Biochemist: The target is a STAS domain-containing protein from Streptomyces: MTTFPPHNLTLTRTVTDPHIVHIAITGDLDYDTSEEFLETVAEEMDARPELRELHLDCAELGTCDSMGLSILLMVHRRVTLAGIKLYLDNRQPALNRLLGITGTFRHFIGEPEGGEVPTAGSETRIVHPRDEN

The starting design is an 85-residue minibinder: SLSIKEAIAELIEKLKNGELSSPEDIAKEIEKLKEMAAEAKNERLAQYLDGVVELVYISRKNLTEEKKKAVIDMLEEIYKKFFGQ

Folding the sequences together gives this model.
Amino acid sequence: MTTFPPHNLTLTRTVTDPHIVHIAITGDLDYDTSEEFLETVAEEMDARPELRELHLDCAELGTCDSMGLSILLMVHRRVTLAGIKLYLDNRQPALNRLLGITGTFRHFIGEPEGGEVPTAGSETRIVHPRDEN
Amino acid sequence: SLSIKEAIAELIEKLKNGELSSPEDIAKEIEKLKEMAAEAKNERLAQYLDGVVELVYISRKNLTEEKKKAVIDMLEEIYKKFFGQ
Repeated sequence: MTTFPPHNLTLTRTVTDPHIVHIAITGDLDYDTSEEFLETVAEEMDARPELRELHLDCAELGTCDSMGLSILLMVHRRVTLAGIKLYLDNRQPALNRLLGITGTFRHFIGEPEGGEVPTAGSETRIVHPRDEN
Repeated sequence: SLSIKEAIAELIEKLKNGELSSPEDIAKEIEKLKEMAAEAKNERLAQYLDGVVELVYISRKNLTEEKKKAVIDMLEEIYKKFFGQ
């Protein structure tokens, strides 16, 4: 067993269904931590050929800089090509702001906006924009 | 014939100067950089550039100045991390 150098990322996975994996992210997504993140996602995809949903729990996510966003975008593309839907659960305001200013919010969240017209009973499909400095 | 360092820097300047405005042309240039990185066996650089081109692709119908700035910022951060001081 090889000990990794100390870094600010812990990934905790929980599997409750063969089609669904949850990965809780604690710490930062940046240049120094992105390789471990990518490897963890790849391992889950390889280990679970029937995986349909990957949930990234962002409640304890710290900093996600431009390098972290680049990796999230690449992960989203790769899991989507494999038929897996990516969810960013429990996002904090800083991550929502980043997704908002980069125009990636809808891409990651998958919420319908302008694509479907609720005729009755449907209220708000989209939480408020990321315009909350 | 440019090095990948020089090619990234040139793309950043073209974006800042408005010399590239079409999302399709911008994505094409980033794809060329990805190919250069892969040919140089720099898998990490290719992975990050893959994320940048995805951002451009997502923004194809409405590449606002804010989204273009985000692309520039990502490229500048990549440049700094891989070729900076």

Where do they meet?

Structural biologist: The binder's third and fourth helices cover a mostly helical site. There the target offers hydrophobic Tyr31, Met67, Leu69, Ile71, Leu73 and Met74, polar Ser66, Ser70 and Thr102, and charged Glu35, Asp65, Arg77 and Arg78. None of these binders has been made or assayed, so all structures and binding effects are predictions.

Biochemist: With that design as the baseline, what do the replacements Leu55His and Lys81Glu do?

Structural biologist: Leu55 rests against target Thr102, and Lys81 against target Tyr31 and Met67. The pair is predicted to impair binding severely. His55 adds contact with target Leu73 and a hydrogen bond to the Thr102 backbone, while Glu81 keeps the same neighbors. Burying a polar ring or reversing the charge could be costly, but the contacts don't settle it.

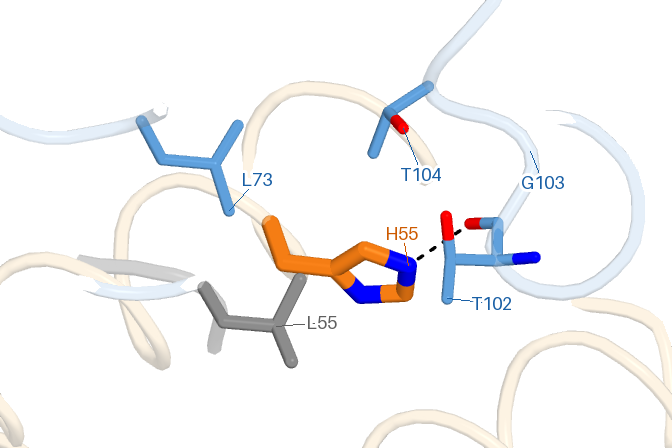
Leu55His near target Leu73 and Thr102, with the old side chain gray, the new one orange and target residues blue. These views use one predicted model apiece and draw its polar contacts as dashes; only those that persist from model to model count as bonds in the text.

Biochemist: What about Tyr48Gln with Glu54Val?

Structural biologist: Tyr48 lies against the target's Tyr31, Met67 and Ile71 and hydrogen-bonds to its Ser34 and Ser70. Glu54 touches target Leu73 and Arg77. Computed binding goes down sharply, and no reliable arrangement of the complex emerges. Losing either the ring or the acid could be responsible.

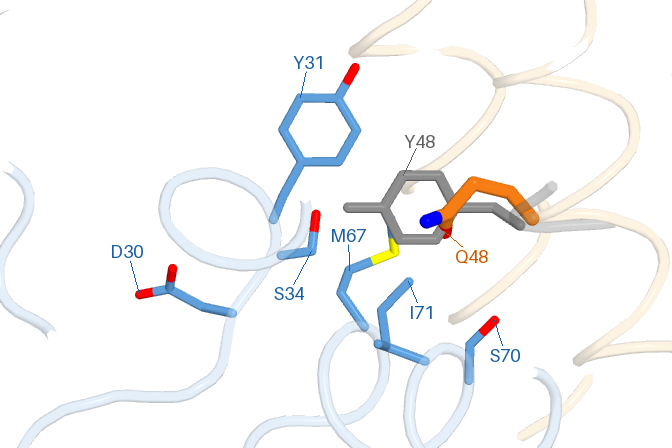
Tyr48Gln with target Tyr31, Ser34, Met67, Ser70 and Ile71.

Biochemist: And Glu54Asp with Ala70Phe?

Structural biologist: Glu54 sits by target Leu73 and Arg77, and Ala70 touches only target Thr102. This candidate is predicted to improve binding and becomes the baseline. Asp54 forms a salt bridge with Arg77, while Phe70 spreads across target Ser66, Leu69, Leu98 and Thr102. Charge pairing and added packing are both plausible causes.

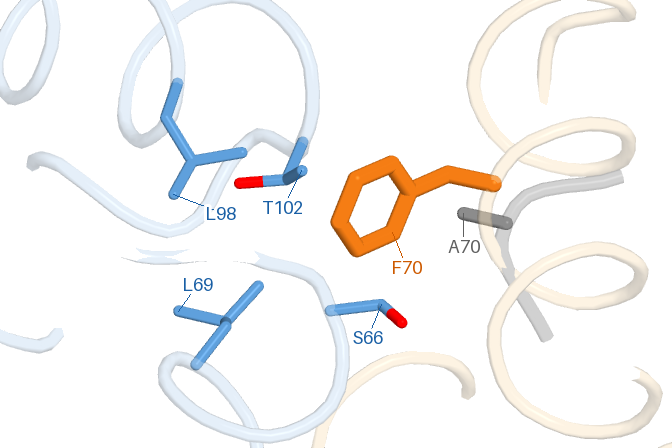
Ala70Phe with target Ser66, Leu69, Leu98 and Thr102.

Biochemist: How does Tyr48Val fare alone?

Structural biologist: The tyrosine contacts target Tyr31, Ser34, Met67, Ser70 and Ile71. With valine, computed binding goes down steeply, so tyrosine stays. Val48 reaches only Met67, and the hydrogen bonds vanish. A short hydrophobic side chain apparently cannot cover this surface.

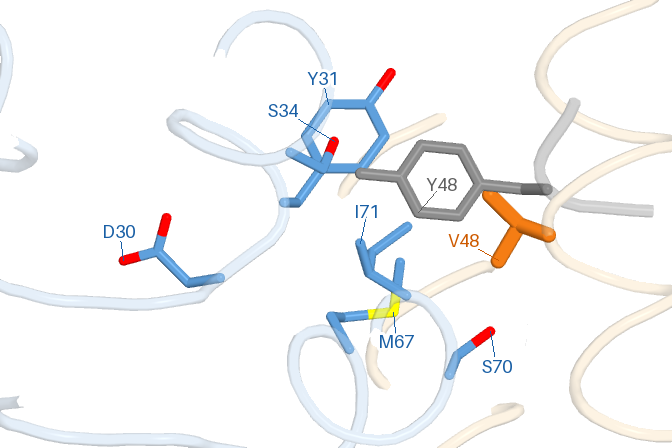
Tyr48Val with target Tyr31, Ser34, Met67, Ser70 and Ile71.

Biochemist: What happens with Met74Ser in the binder?

Structural biologist: That methionine nestles against target Ser66 and Ser70. Replacing it is predicted to impair binding greatly. Serine only grazes those residues, probably leaving a gap between the helices. Polar neighbors evidently can still need a large side chain beside them.

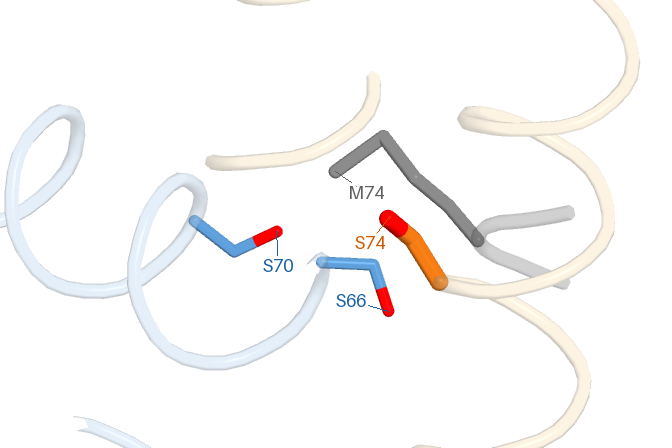
Binder Met74Ser with target Ser66 and Ser70.

Biochemist: And Gln47Glu?

Structural biologist: Gln47 leans on the target's Met74. Computed binding goes up substantially, making this the baseline. Glu47 keeps that contact and adds a salt bridge to target Arg78. The side chains are nearly the same size, so the new charge is the likely reason.

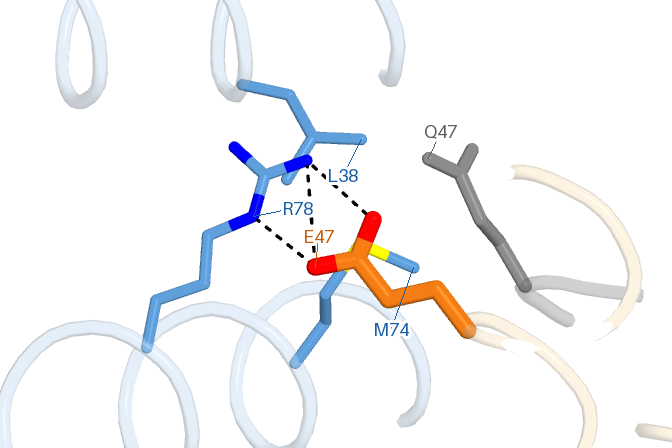
Gln47Glu with target Leu38, Met74 and Arg78.

Biochemist: What comes of Gly51Trp with Lys81Leu?

Structural biologist: Gly51 just brushes target Leu73. Lys81 now lies against target Tyr31 and forms a salt bridge with target Glu35. The prediction is that binding goes down heavily, with no dependable model of the complex. Tryptophan may be too bulky for a glycine's space, and leucine cannot pair with Glu35.

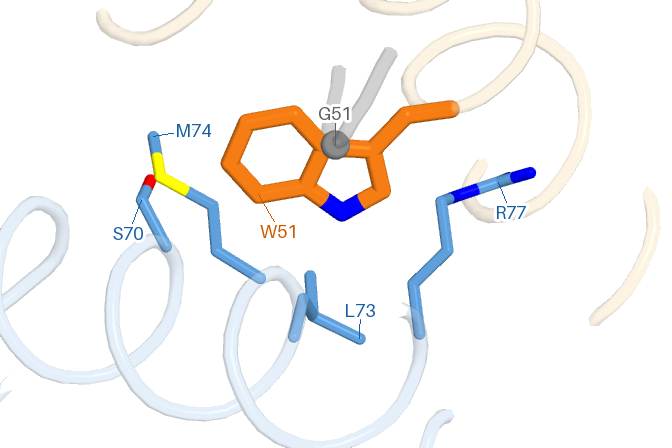
Gly51Trp with target Ser70, Leu73, Met74 and Arg77.

Biochemist: Suppose the replacements are Asp73Asn and Lys81Val.

Structural biologist: Asp73 hardly meets target Ser66, while Lys81 engages target Tyr31 and Glu35. Again computed binding goes down a long way. Asn73 stays marginal, and Val81 keeps Tyr31 but loses Glu35. I suspect the missing salt bridge, although contacts also shift elsewhere and neither replacement is isolated.

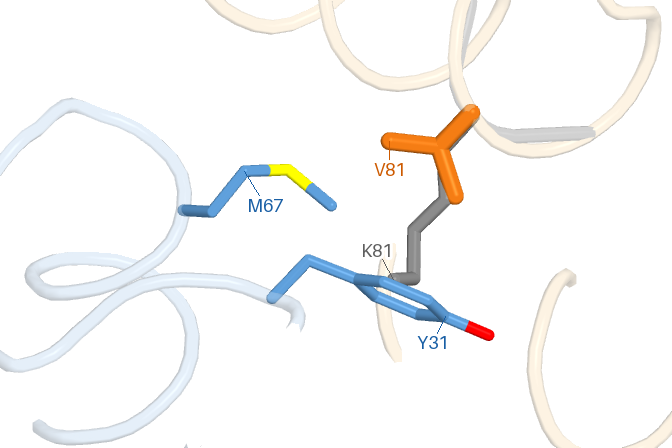
Lys81Val with target Tyr31 and Met67, the old binder superimposed on the new pose.

Biochemist: And Lys67Ala with Lys81Tyr?

Structural biologist: Lys67 rests on target Ile101 and Thr102, and Lys81 still has target Tyr31 and Glu35. Together the replacements are predicted to impair binding badly, so both lysines stay. Ala67 scarcely reaches its neighbors. Tyr81 keeps both partners, but offers Glu35 a neutral hydrogen bond in place of a salt bridge. Either loss could matter.

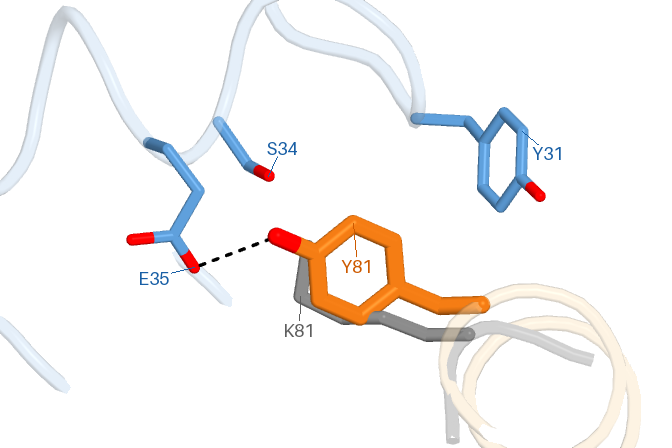
Lys81Tyr with target Tyr31, Ser34 and Glu35.

Biochemist: What about Glu77Lys with Lys81Arg?

Structural biologist: Glu77 touches target Met67, and Lys81 sits at target Tyr31 and Glu35. Computed binding goes up, and both replacements enter the baseline. Lys77 adds contact with Tyr31 and a hydrogen bond to target Ser66. Arg81 keeps the salt bridge and adds hydrogen bonds to Tyr31 and target Ser34. Positive charge probably suits a region bordered by the target's Glu35 and Asp65, though the credit can't be divided.

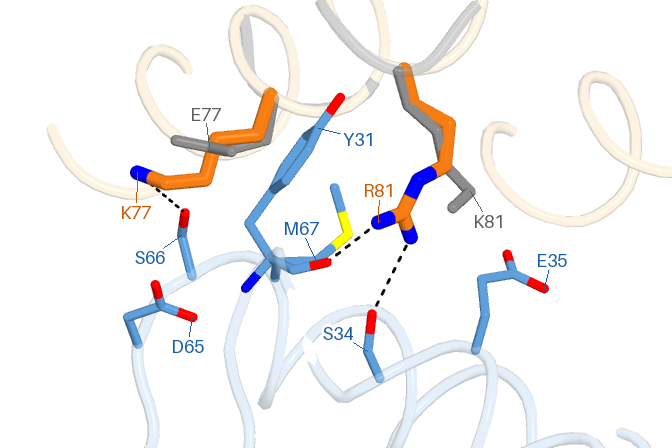
Glu77Lys and Lys81Arg with target Tyr31, Ser34, Glu35, Asp65, Ser66 and Met67.

Biochemist: How do Gly51Ala and Val52Ala behave?

Structural biologist: Gly51 skims target Leu73, and Val52 has no lasting contact with the target. Predicted binding is essentially unchanged, so the baseline stands. Ala51 fits against target Ser70 and Leu73, and Ala52 remains uninvolved. Meanwhile binder Arg81 loses its bonds to Ser34 and Glu35, which may offset the added packing.

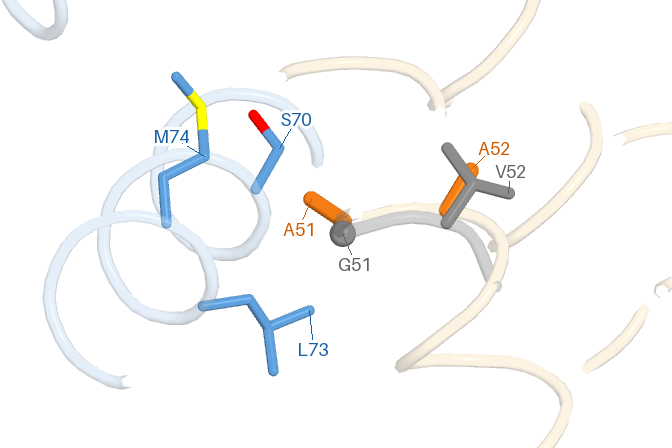
Gly51Ala and Val52Ala with target Ser70, Leu73 and Met74.

Biochemist: And Lys67Arg?

Structural biologist: Lys67 now lies against target Thr102 and hydrogen-bonds to its backbone. Computed binding holds level, and lysine is retained. Arginine bonds to the backbone of target Gly100 and Ile101 instead, while still touching Thr102. Either long, basic side chain seems able to serve.

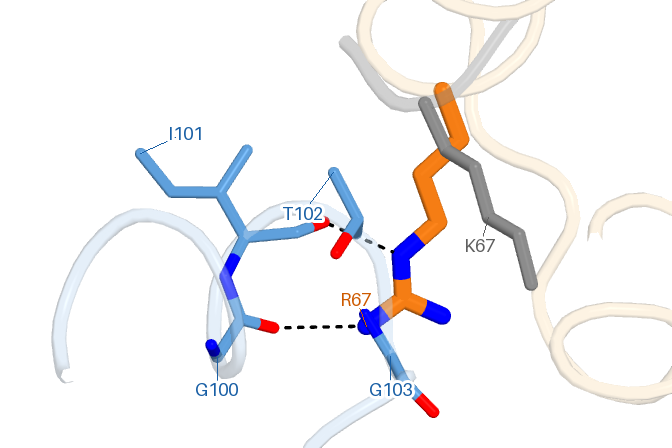
Lys67Arg with target Gly100, Ile101, Thr102 and Gly103.

Biochemist: What do Tyr48Leu and Asp54Phe give?

Structural biologist: In this baseline, Tyr48 hydrogen-bonds to target Glu35 and covers target Met67, Ile71 and Met74. Asp54 pairs with target Arg77. This candidate is predicted to impair binding drastically. Leu48 retains only Met74, and Phe54 trades the salt bridge for contact with target Leu73 and His107. The new hydrophobic contacts apparently cannot make up for what is lost.

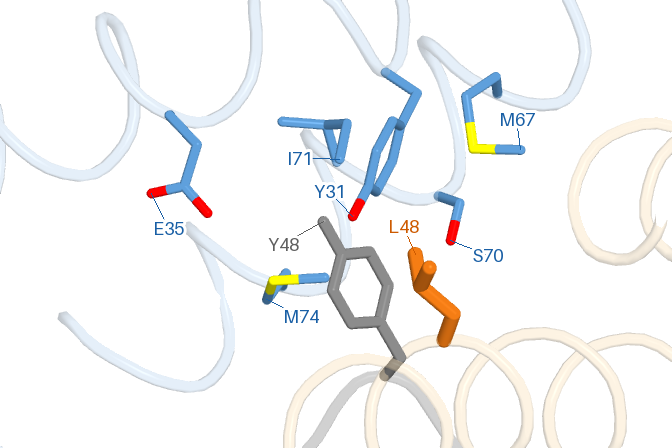
Tyr48Leu with target Tyr31, Glu35, Met67, Ser70, Ile71 and Met74.

Biochemist: And Lys67Arg together with Phe70Val?

Structural biologist: Lys67 bonds to target Thr102, and Phe70 spans target Ser66, Leu69, Leu98 and Thr102. Computed binding barely moves, and neither replacement is kept. Arg67 again finds the Gly100 and Ile101 backbone, while Val70 touches only Thr102. Since Lys67Arg alone is also neutral, the ring looks dispensable here despite its broad contact.

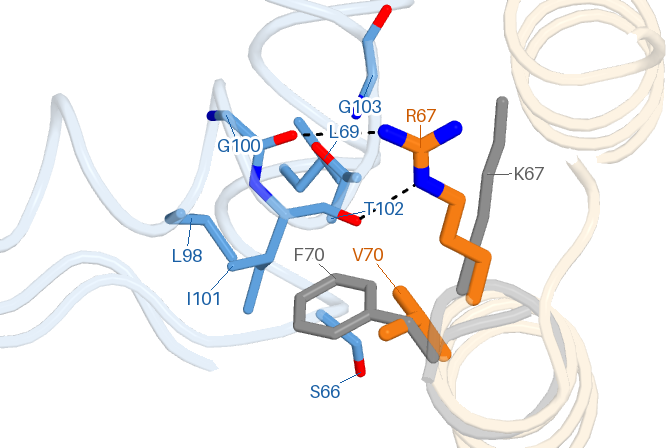
Lys67Arg and Phe70Val with target Ser66, Leu69, Leu98, Gly100, Ile101 and Thr102.

Biochemist: What about Glu47Leu with Gly51Asp?

Structural biologist: Glu47 touches the target's Met74 and pairs with its Arg78, while Gly51 is only just within reach of target Leu73. Computed binding goes down. Leu47 keeps Met74 but gives up the salt bridge. Asp51 gains one with target Arg77, plus hydrogen bonds to target Ser70 and the Met74 backbone. Those may not repay the loss of Arg78 or the cost of burying an acid.

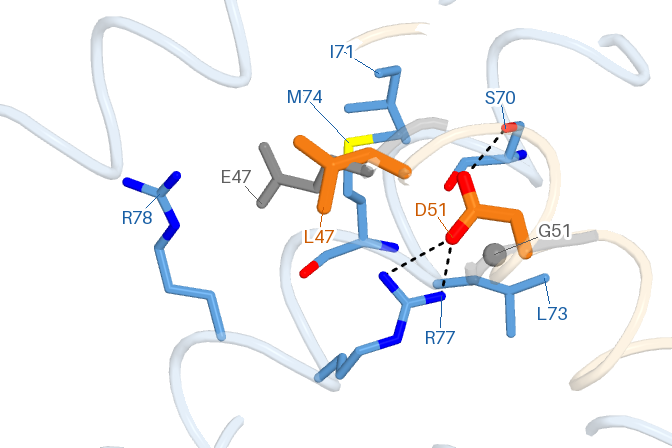
Glu47Leu and Gly51Asp with target Ser70, Ile71, Leu73, Met74, Arg77 and Arg78.

Biochemist: How about Met74Thr in the binder?

Structural biologist: The methionine now fits against target Ser66, Leu69 and Ser70. Threonine is predicted to impair binding, so it is not adopted. It makes only glancing contact with the serines and loses Leu69. Like serine, it is probably too short to fill the space.

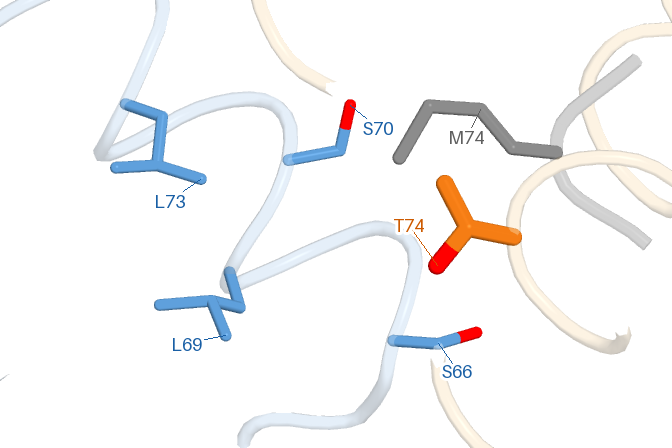
Binder Met74Thr with target Ser66, Leu69, Ser70 and Leu73.

Biochemist: And Leu2Met?

Structural biologist: Leu2 sits in a loop at the binder's N-terminus, with no persistent target contact. Predicted binding stays about the same, as does the baseline. Methionine makes no stable contact either, which likely explains the indifference.

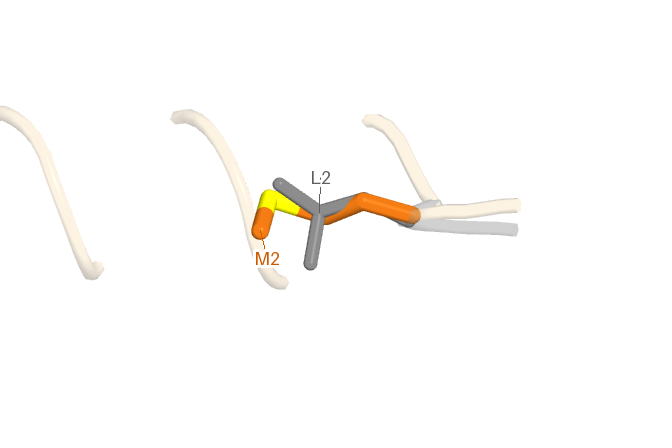
Leu2Met, with no target residue near enough to be drawn.

Biochemist: Which design comes out best overall?

Structural biologist: The one carrying Gln47Glu, Glu54Asp, Ala70Phe, Glu77Lys and Lys81Arg. Its computed binding is far above that of the starting design, and its interface is modelled with confidence. Its sequence is: SLSIKEAIAELIEKLKNGELSSPEDIAKEIEKLKEMAAEAKNERLAEYLDGVVDLVYISRKNLTEEKKKFVIDMLEKIYKRFFGQ

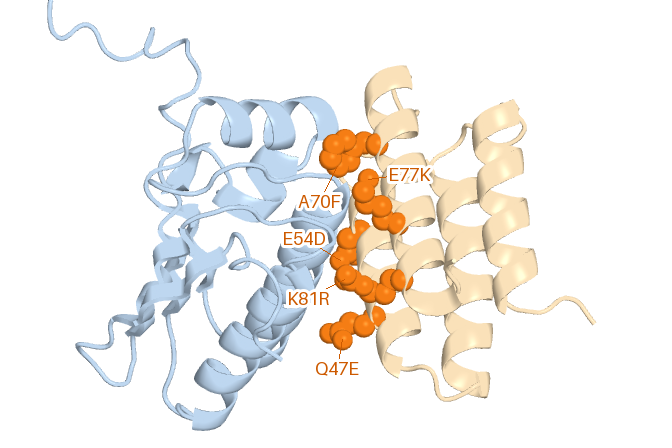
The whole final complex, with the target pale blue, the binder pale orange and side chains that differ from the start as orange spheres.

Biochemist: So what does this target want from a binder?

Structural biologist: The predictions favor large side chains in the middle, flanked by complementary charges. Binder Tyr48 covers target Met67 and Ile71 while offering a hydrogen bond, and binder Met74 fills the space by target Ser66, Leu69 and Ser70. On one flank they favor acids, with Glu47 facing target Arg78 and, less certainly, Asp54 facing target Arg77. On the other they favor bases, Lys77 and Arg81, around target Tyr31 and Glu35, although that evidence comes from paired replacements.

Binder position 67 accepts lysine or arginine, and alongside that arginine, position 70 accepts valine as well as phenylalanine. Position 51 seems best kept as glycine or alanine. The predictions argue most clearly against shrinking the binder's Tyr48 or Met74, and they also disfavor candidates that give up the negative charge at 47 or 54, or the positive charge at 81.